The target was an LprI family lysozyme inhibitor from Acinetobacter baumannii.

Target sequence: MGIVSQNIDSPTNPVRFKLKEAQRAWIQYKEKDCQFQSSPVLKGSLYPFVHNACLVEKTENRIKELQDMQECRSGNEPGCL

Starting minibinder: QKEKEEIKEIMKEAKKFAKALKDFEQFAFEKYGGSDDENVKIVIAILSFIEKLVELEVKIQALLLKIEEEAEEEEEEQ

Backbone model:
């Protein structure tokens, strides 16, 4: 805990803080899961393809999740963030 | 506030890099896309994946920034 930022640690913006924490966890998840999914080809010429394709798919899915959350709020649906 | 401006500057540079990658990938495809050399095909494919990843990273950072700005506006209305 060597870094302290007033904007990051501020209790006046809990959505911003929670989003950053969720995104940090997602970054770790995608890295570890794509390393796992590409492990069968680790020593082959296919590793860059499998690993990068995994990252593309995961990132596209995350973008859709974030877009869906925005759409939910715009529609005034109950239970939206 | 400074943090958001720094993120926007990083995104601007990432967009320039993504554009350069796209232009380079298109040039390589036009110049060497008809090649039967498997190594050339592999390199072109890798460039295409890297370019796509950079574009997606810029897009996700733009979405995160927009969500944070909307949340701040809602809190300021209270």
């Amino acid at each position: 805990m060597g870094i302290v930022s007033q904007n990051i640690d501020s209790p006046t913006n809990p959505v911003r803080f929670k989003l950053k924490e969720a995104q940090r966890a997602w970054i770790q998840y995608k890295e570890k899961d794509c390393q796992f999914q590409s492990s069968p080809v680790l020593k082959g010429s296919l590793y860059p393809f499998v690993h990068n394709a995994c990252l593309v798919e995961k990132t596209e899915n995350r973008i859709k999740e974030l877009q869906d959350m925005q759409e939910c709020r715009s529609g005034n649906e109950p239970g939206c963030l | 506030q400074k943090e958001k401006e720094e993120i926007k500057e990083i995104m601007k540079e990432a967009k320039k890099f993504a554009k350069a990658l796209k232009d380079f990938e298109q040039f390589a495809f036009e110049k060497y896309g008809g090649s039967d050399d498997e190594n050339v095909k592999i390199v072109i494919a890798i460039l295409s994946f890297i370019e796509k990843l950079v574009e997606l990273e810029v897009k996700i950072q733009a979405l995160l920034l927009k969500i944070e700005e909307e949340a701040e506006e809602e809190e300021e209305e209270q």

All structures and outcomes here were predicted by computer and judged at the binding interface, not measured.

The first candidate made the change Glu68Asp. The binder's glutamate had rested against target Arg16 and formed a salt bridge with it. Predicted binding went up, and Asp68 was kept. The salt bridge survived, while binder Ala71 reached target Asn13 and Arg16, and binder Ile67 met target Met69. The shorter acid may have let this end of the helix settle closer.

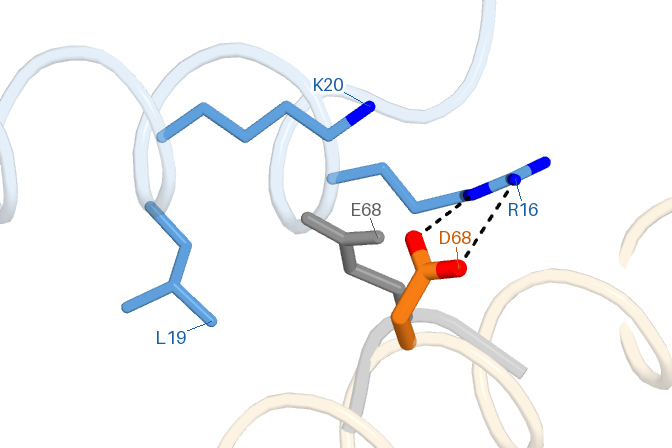
Glu68Asp, with the old side chain in gray, the new one in orange, and target Arg16, Leu19 and Lys20 in blue. In every panel, a dashed line is a polar contact in that particular model; the text goes by what most predictions agree on, which may be fewer bonds.

Next came Ile60Glu and Lys66Gln. The isoleucine had nestled among target Trp26, Arg62, Ile63 and Leu66, and the lysine lay against target Gln70. The modelled association was on par with the best design so far, so neither change was kept. The new residues hydrogen-bonded to target Gln23 and Gln70, respectively, perhaps offsetting the contact that position 60 lost with target Arg62 and Leu66.

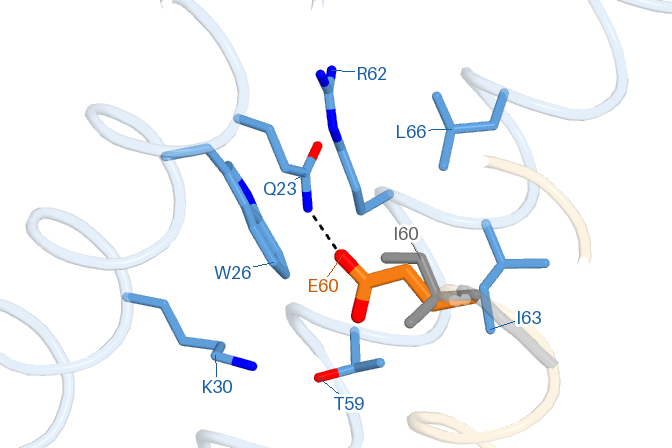
Ile60Glu among target Gln23, Trp26, Arg62, Ile63 and Leu66.

Ile46Tyr and Glu70Trp replaced an isoleucine touching target Pro48 and Phe49 and a glutamate grazing target Gln70. What they produced was weaker predicted binding, and both were dropped. The tryptophan engaged target Gln70 and Arg73, but the tyrosine held only Pro48. Losing that touch on target Phe49 may have mattered, though either bulky ring could have been responsible.

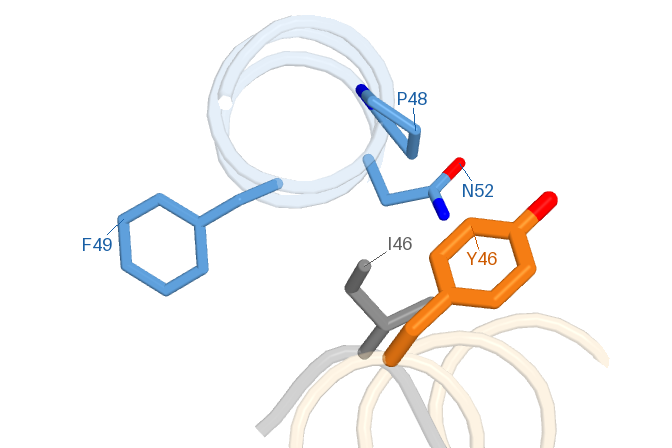
Ile46Tyr beside target Pro48, Phe49 and Asn52.

Ala45Tyr enlarged a residue sitting against target Phe49. Computed affinity was neither gained nor lost, and alanine stayed. The tyrosine met the same ring, as binder Ile42 now did, suggesting room for bulk here but little need for it.

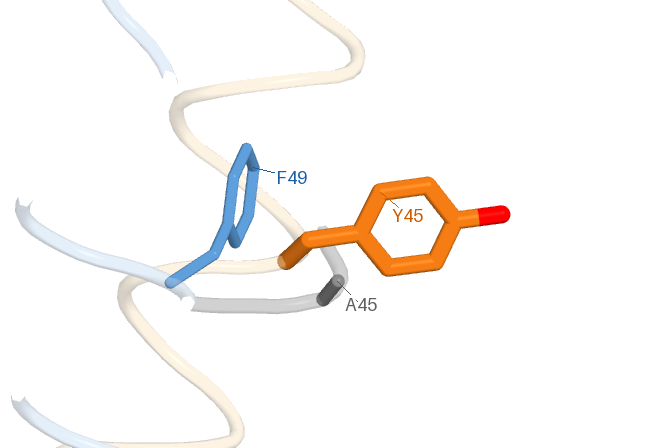
Ala45Tyr next to target Phe49.

Ile42Leu was paired with Phe49Leu. Binder Ile42 had only brushed target Leu46, while the binder's own Phe49 lay against target Phe49, Asn52 and Ala53. Predicted binding rose, and both leucines joined Asp68 in the best design so far. Binder Leu42 fitted against target Ser45, Leu46 and Phe49, and binder Leu49 retained target Phe49 and Ala53. Fuller packing at position 42 is a plausible reason, but neither change was tested alone.

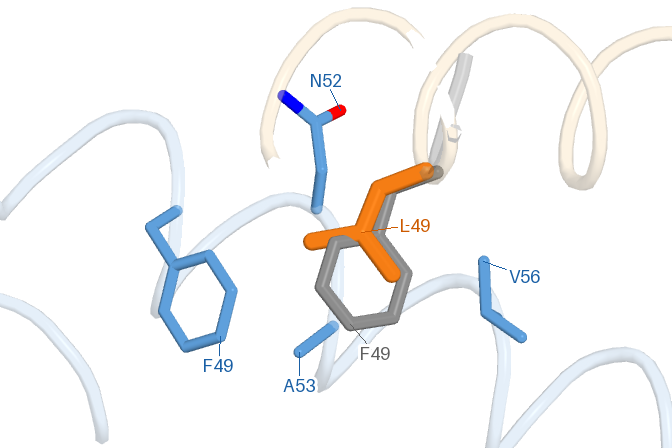
The binder's Phe49Leu facing target Phe49, Asn52, Ala53 and Val56.

Leu53Val shortened a side chain that touched target Leu55 and Val56. For this binder, the predicted association matched the best design so far, and leucine remained. Valine traded target Val56 for Asn52 while holding Leu55, apparently an even exchange.

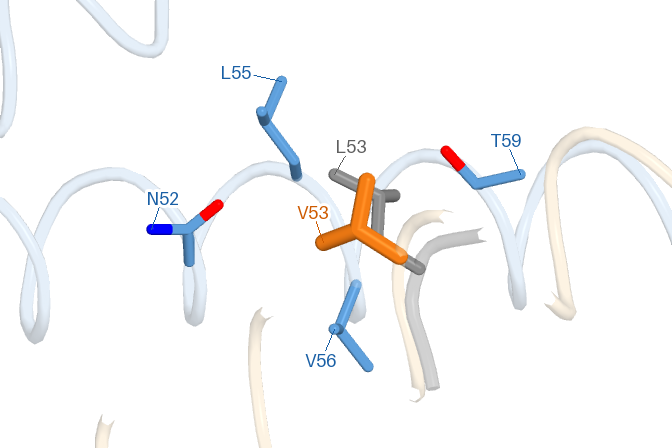
Leu53Val near target Asn52, Leu55, Val56 and Thr59.

Another candidate combined Lys16Arg, Leu63Ile and Glu74Lys. The lysine had no lasting target contact, the leucine touched target Ile63 and Gln67, and the glutamate formed a salt bridge with target Arg73. The trio left modelled binding essentially unaltered and was set aside. Binder Arg16 found no partner, the isoleucine added target Leu66, and binder Lys74 put a positive charge near target Arg73. Either that salt bridge mattered little or the added packing masked its loss.

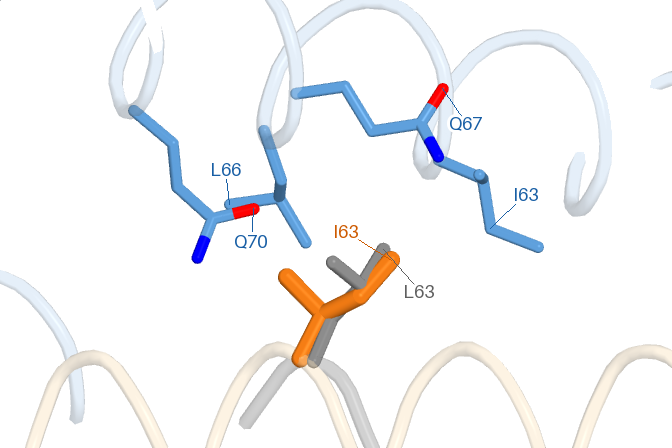
The binder's Leu63Ile against target Ile63, Leu66, Gln67 and Gln70.

Ala71Gln and Glu74Trp altered an alanine resting on target Arg16 and the acid paired with target Arg73. As a result, predicted affinity was neither gained nor lost, and neither change was carried forward. The glutamine touched target Val15 and Arg16 and hydrogen-bonded to Arg73, possibly making up for a tryptophan that found no steady hold.

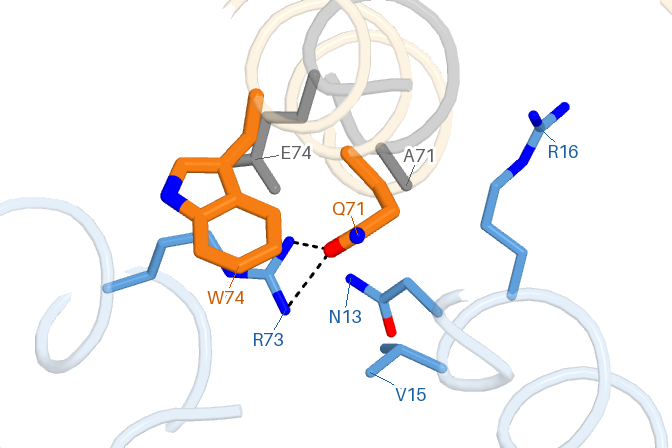
Ala71Gln and Glu74Trp with target Asn13, Val15, Arg16 and Arg73.

Leu49Tyr, Ile67Trp and Asp68Tyr introduced three aromatics. On the target, the leucine had touched Phe49 and Ala53, the isoleucine had touched Leu19 and Met69, and the aspartate had paired with Arg16. Predicted binding fell sharply, and the candidate was discarded. The rings reached more of the target, with the tryptophan extending to Val15, Gln70, Arg73 and Leu81. However, the salt bridge from position 68 vanished, and binder Ile60 and Leu64 both lost target Leu66. The combined bulk may have propped the helix away from its seat.

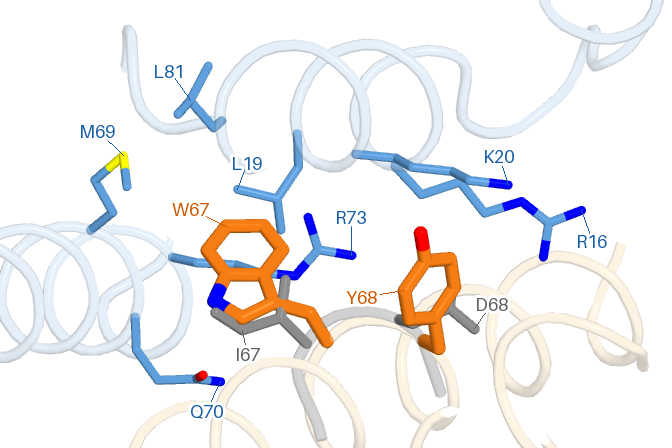
Ile67Trp and Asp68Tyr amid target Arg16, Leu19, Met69, Gln70, Arg73 and Leu81.

Leu49Ile, Glu57Met and Leu64Ile followed. The first leucine had met target Phe49 and Ala53, the glutamate had bridged to target Lys30, and the second leucine had met target Leu19, Gln23 and Leu66. The computed association was level with the best design so far, which stood. Binder Ile49 added target Asn52 and Val56, and binder Ile64 kept the same partners. Losses may have balanced the gains: the methionine made no stable contact, and binder Leu42 and Leu56 slipped off target Phe49 and Ile63, respectively.

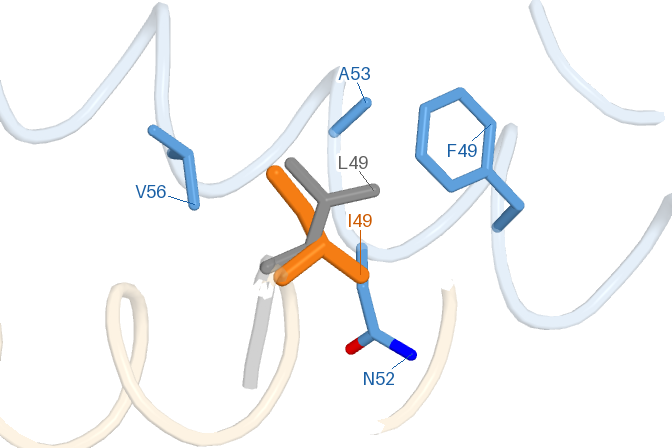
The binder's Leu49Ile opposite target Phe49, Asn52, Ala53 and Val56.

Glu3Thr, Ile46Thr and Asp68Glu changed residues that had, in turn, skimmed target Lys20, leaned on target Pro48 and Phe49, and paired with target Arg16. They produced about the same predicted binding and were not adopted. Binder Thr3 had no steady partner, Thr46 kept only target Pro48, and binder Glu68 merely grazed target Lys20. The contacts do not explain why these losses cost so little.

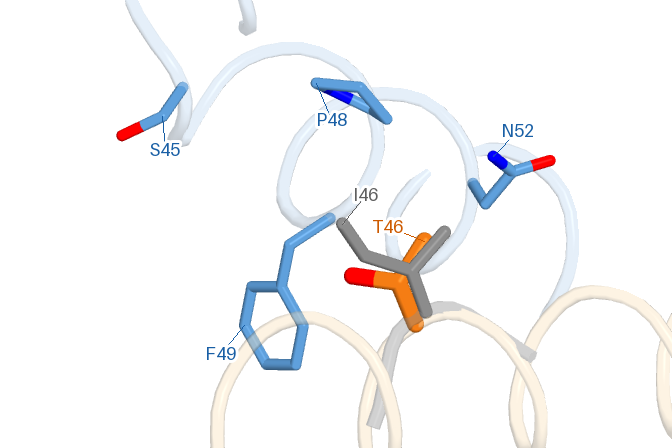
Ile46Thr alongside target Ser45, Pro48, Phe49 and Asn52.

Glu70Ala trimmed a side chain in faint contact with target Gln70. Expected affinity was neither gained nor lost, so glutamate stayed. Alanine had no lasting contact, and binder Ile67 picked up target Gln70. The glutamate probably contributed little.

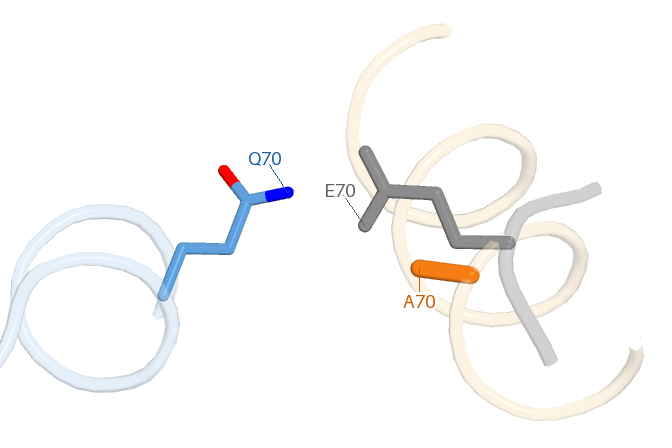
The binder's Glu70Ala near target Gln70.

Leu42Ile and Leu49Phe restored two starting residues, together with the change Ala71Glu. Between them, the leucines had covered target Ser45, Leu46, Phe49 and Ala53, while the alanine touched target Arg16. The modelled association was strongly disfavored relative to the best design so far, and all three were rejected. Binder Ile42 again scarcely reached target Leu46, although the phenylalanine added target Asn52 and the glutamate formed salt bridges with target Arg16 and Arg73. This suggests the leucine pair mattered, but a penalty from the glutamate cannot be excluded.

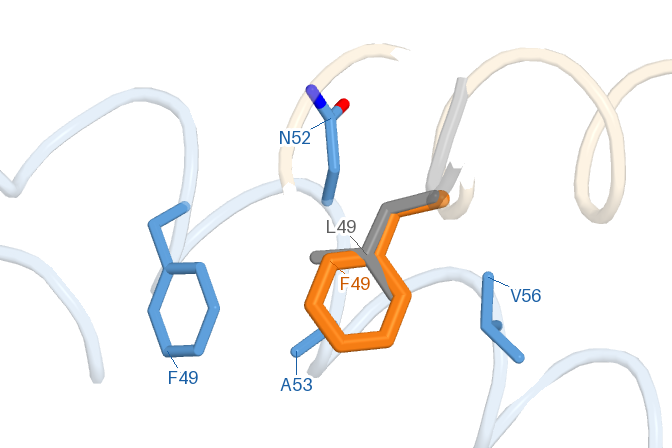
The binder's Leu49Phe with target Phe49, Asn52, Ala53 and Val56.

Ile67Met replaced a branched side chain lying on target Leu19 and Met69. What it produced was essentially unaltered predicted binding, and isoleucine was retained. Methionine held target Leu19 and exchanged Met69 for Leu66 and Gln70, so a flexible hydrophobic residue of similar size seemed to serve equally well.

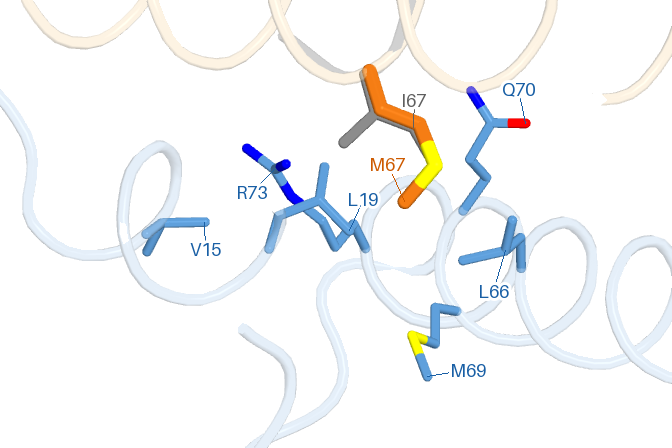
Ile67Met among target Leu19, Leu66, Met69 and Gln70.

Leu63Ile returned, this time with Glu74Asp. The leucine had contacted target Ile63 and Gln67, and the glutamate had paired with target Arg73. No computed affinity was gained or lost to speak of, and neither change was kept. The isoleucine again added target Leu66, and the aspartate preserved the salt bridge. Since lysine at position 74 had fared similarly, charge there probably counted for little.

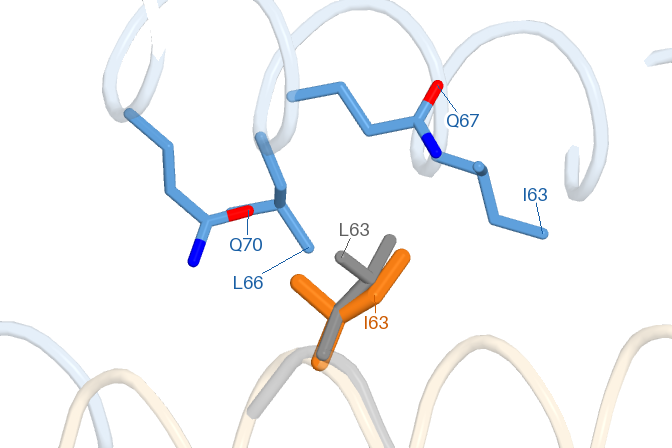
The binder's Leu63Ile beside target Ile63, Leu66, Gln67 and Gln70.

Ile46Thr, Ile60Glu and Lys66Gln were then combined. Binder Ile46 had touched target Pro48 and Phe49, binder Ile60 had sat among target Trp26, Arg62, Ile63 and Leu66, and the lysine had brushed target Gln70. Predicted binding went up, and all three were kept. The threonine held target Pro48, the glutamate hydrogen-bonded to target Gln23 while lying against Trp26 and Ile63, and the glutamine hydrogen-bonded to target Gln70. Binder Glu3 also reached target Ser5. The same hydrogen bonds had brought no gain earlier, so any benefit may depend on the threonine or the leucines at 42 and 49. The contacts do not settle which.

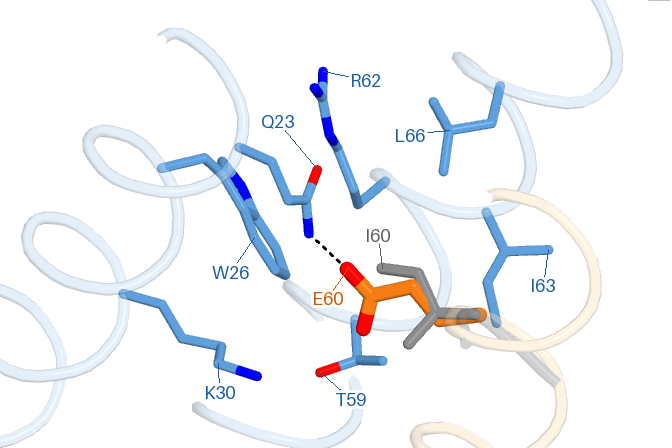
Ile60Glu surrounded by target Gln23, Trp26, Lys30, Ile63 and Leu66.

That candidate was the best overall, carrying Ile42Leu, Ile46Thr, Phe49Leu, Ile60Glu, Lys66Gln and Glu68Asp. Its predicted binding was far better than the starting design's, and its interface was modelled with confidence.

Final sequence: QKEKEEIKEIMKEAKKFAKALKDFEQFAFEKYGGSDDENVKLVIATLSLIEKLVELEVKEQALLLQIDEEAEEEEEEQ

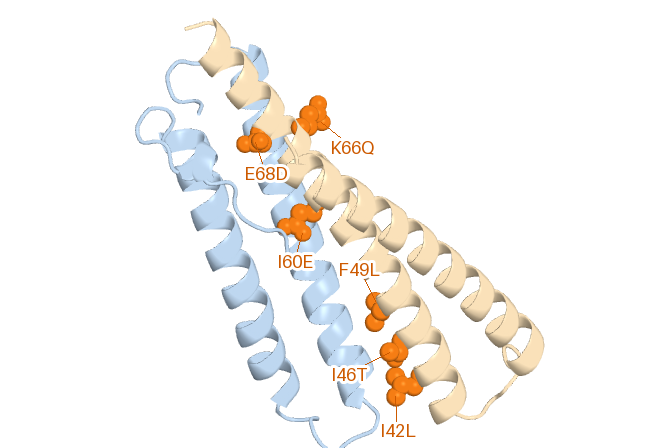
The final complex, with the target in pale blue, the binder in pale orange, and side chains that differ from the start as orange spheres.

For this target, the predictions favor a long helix with a stripe of medium-sized hydrophobic side chains. Binder Leu42 and Leu49, favored as a pair, flank target Phe49. Binder Leu53 and Leu56 cover the area around target Val56, and binder Leu63, Leu64 and Ile67 cover target Leu19 and Leu66. Similar aliphatic residues were tolerated at 49, 53, 63, 64 and 67.

Around that stripe, the predictions favor matched polar partners, most clearly a short acid at binder position 68 for target Arg16. Binder Glu60 and Gln66 supply hydrogen bonds to target Gln23 and Gln70, though they came out ahead only alongside Thr46 and the leucine pair. Binder positions 45, 70 and 74 appear more forgiving.

The models argue against adding several large aromatics at once, whether at 46 and 70 or at 49, 67 and 68, and against giving up the leucine pair for extra salt bridges at 71. New contacts did not rescue predicted binding in those candidates, each of which lost some existing hydrophobic packing.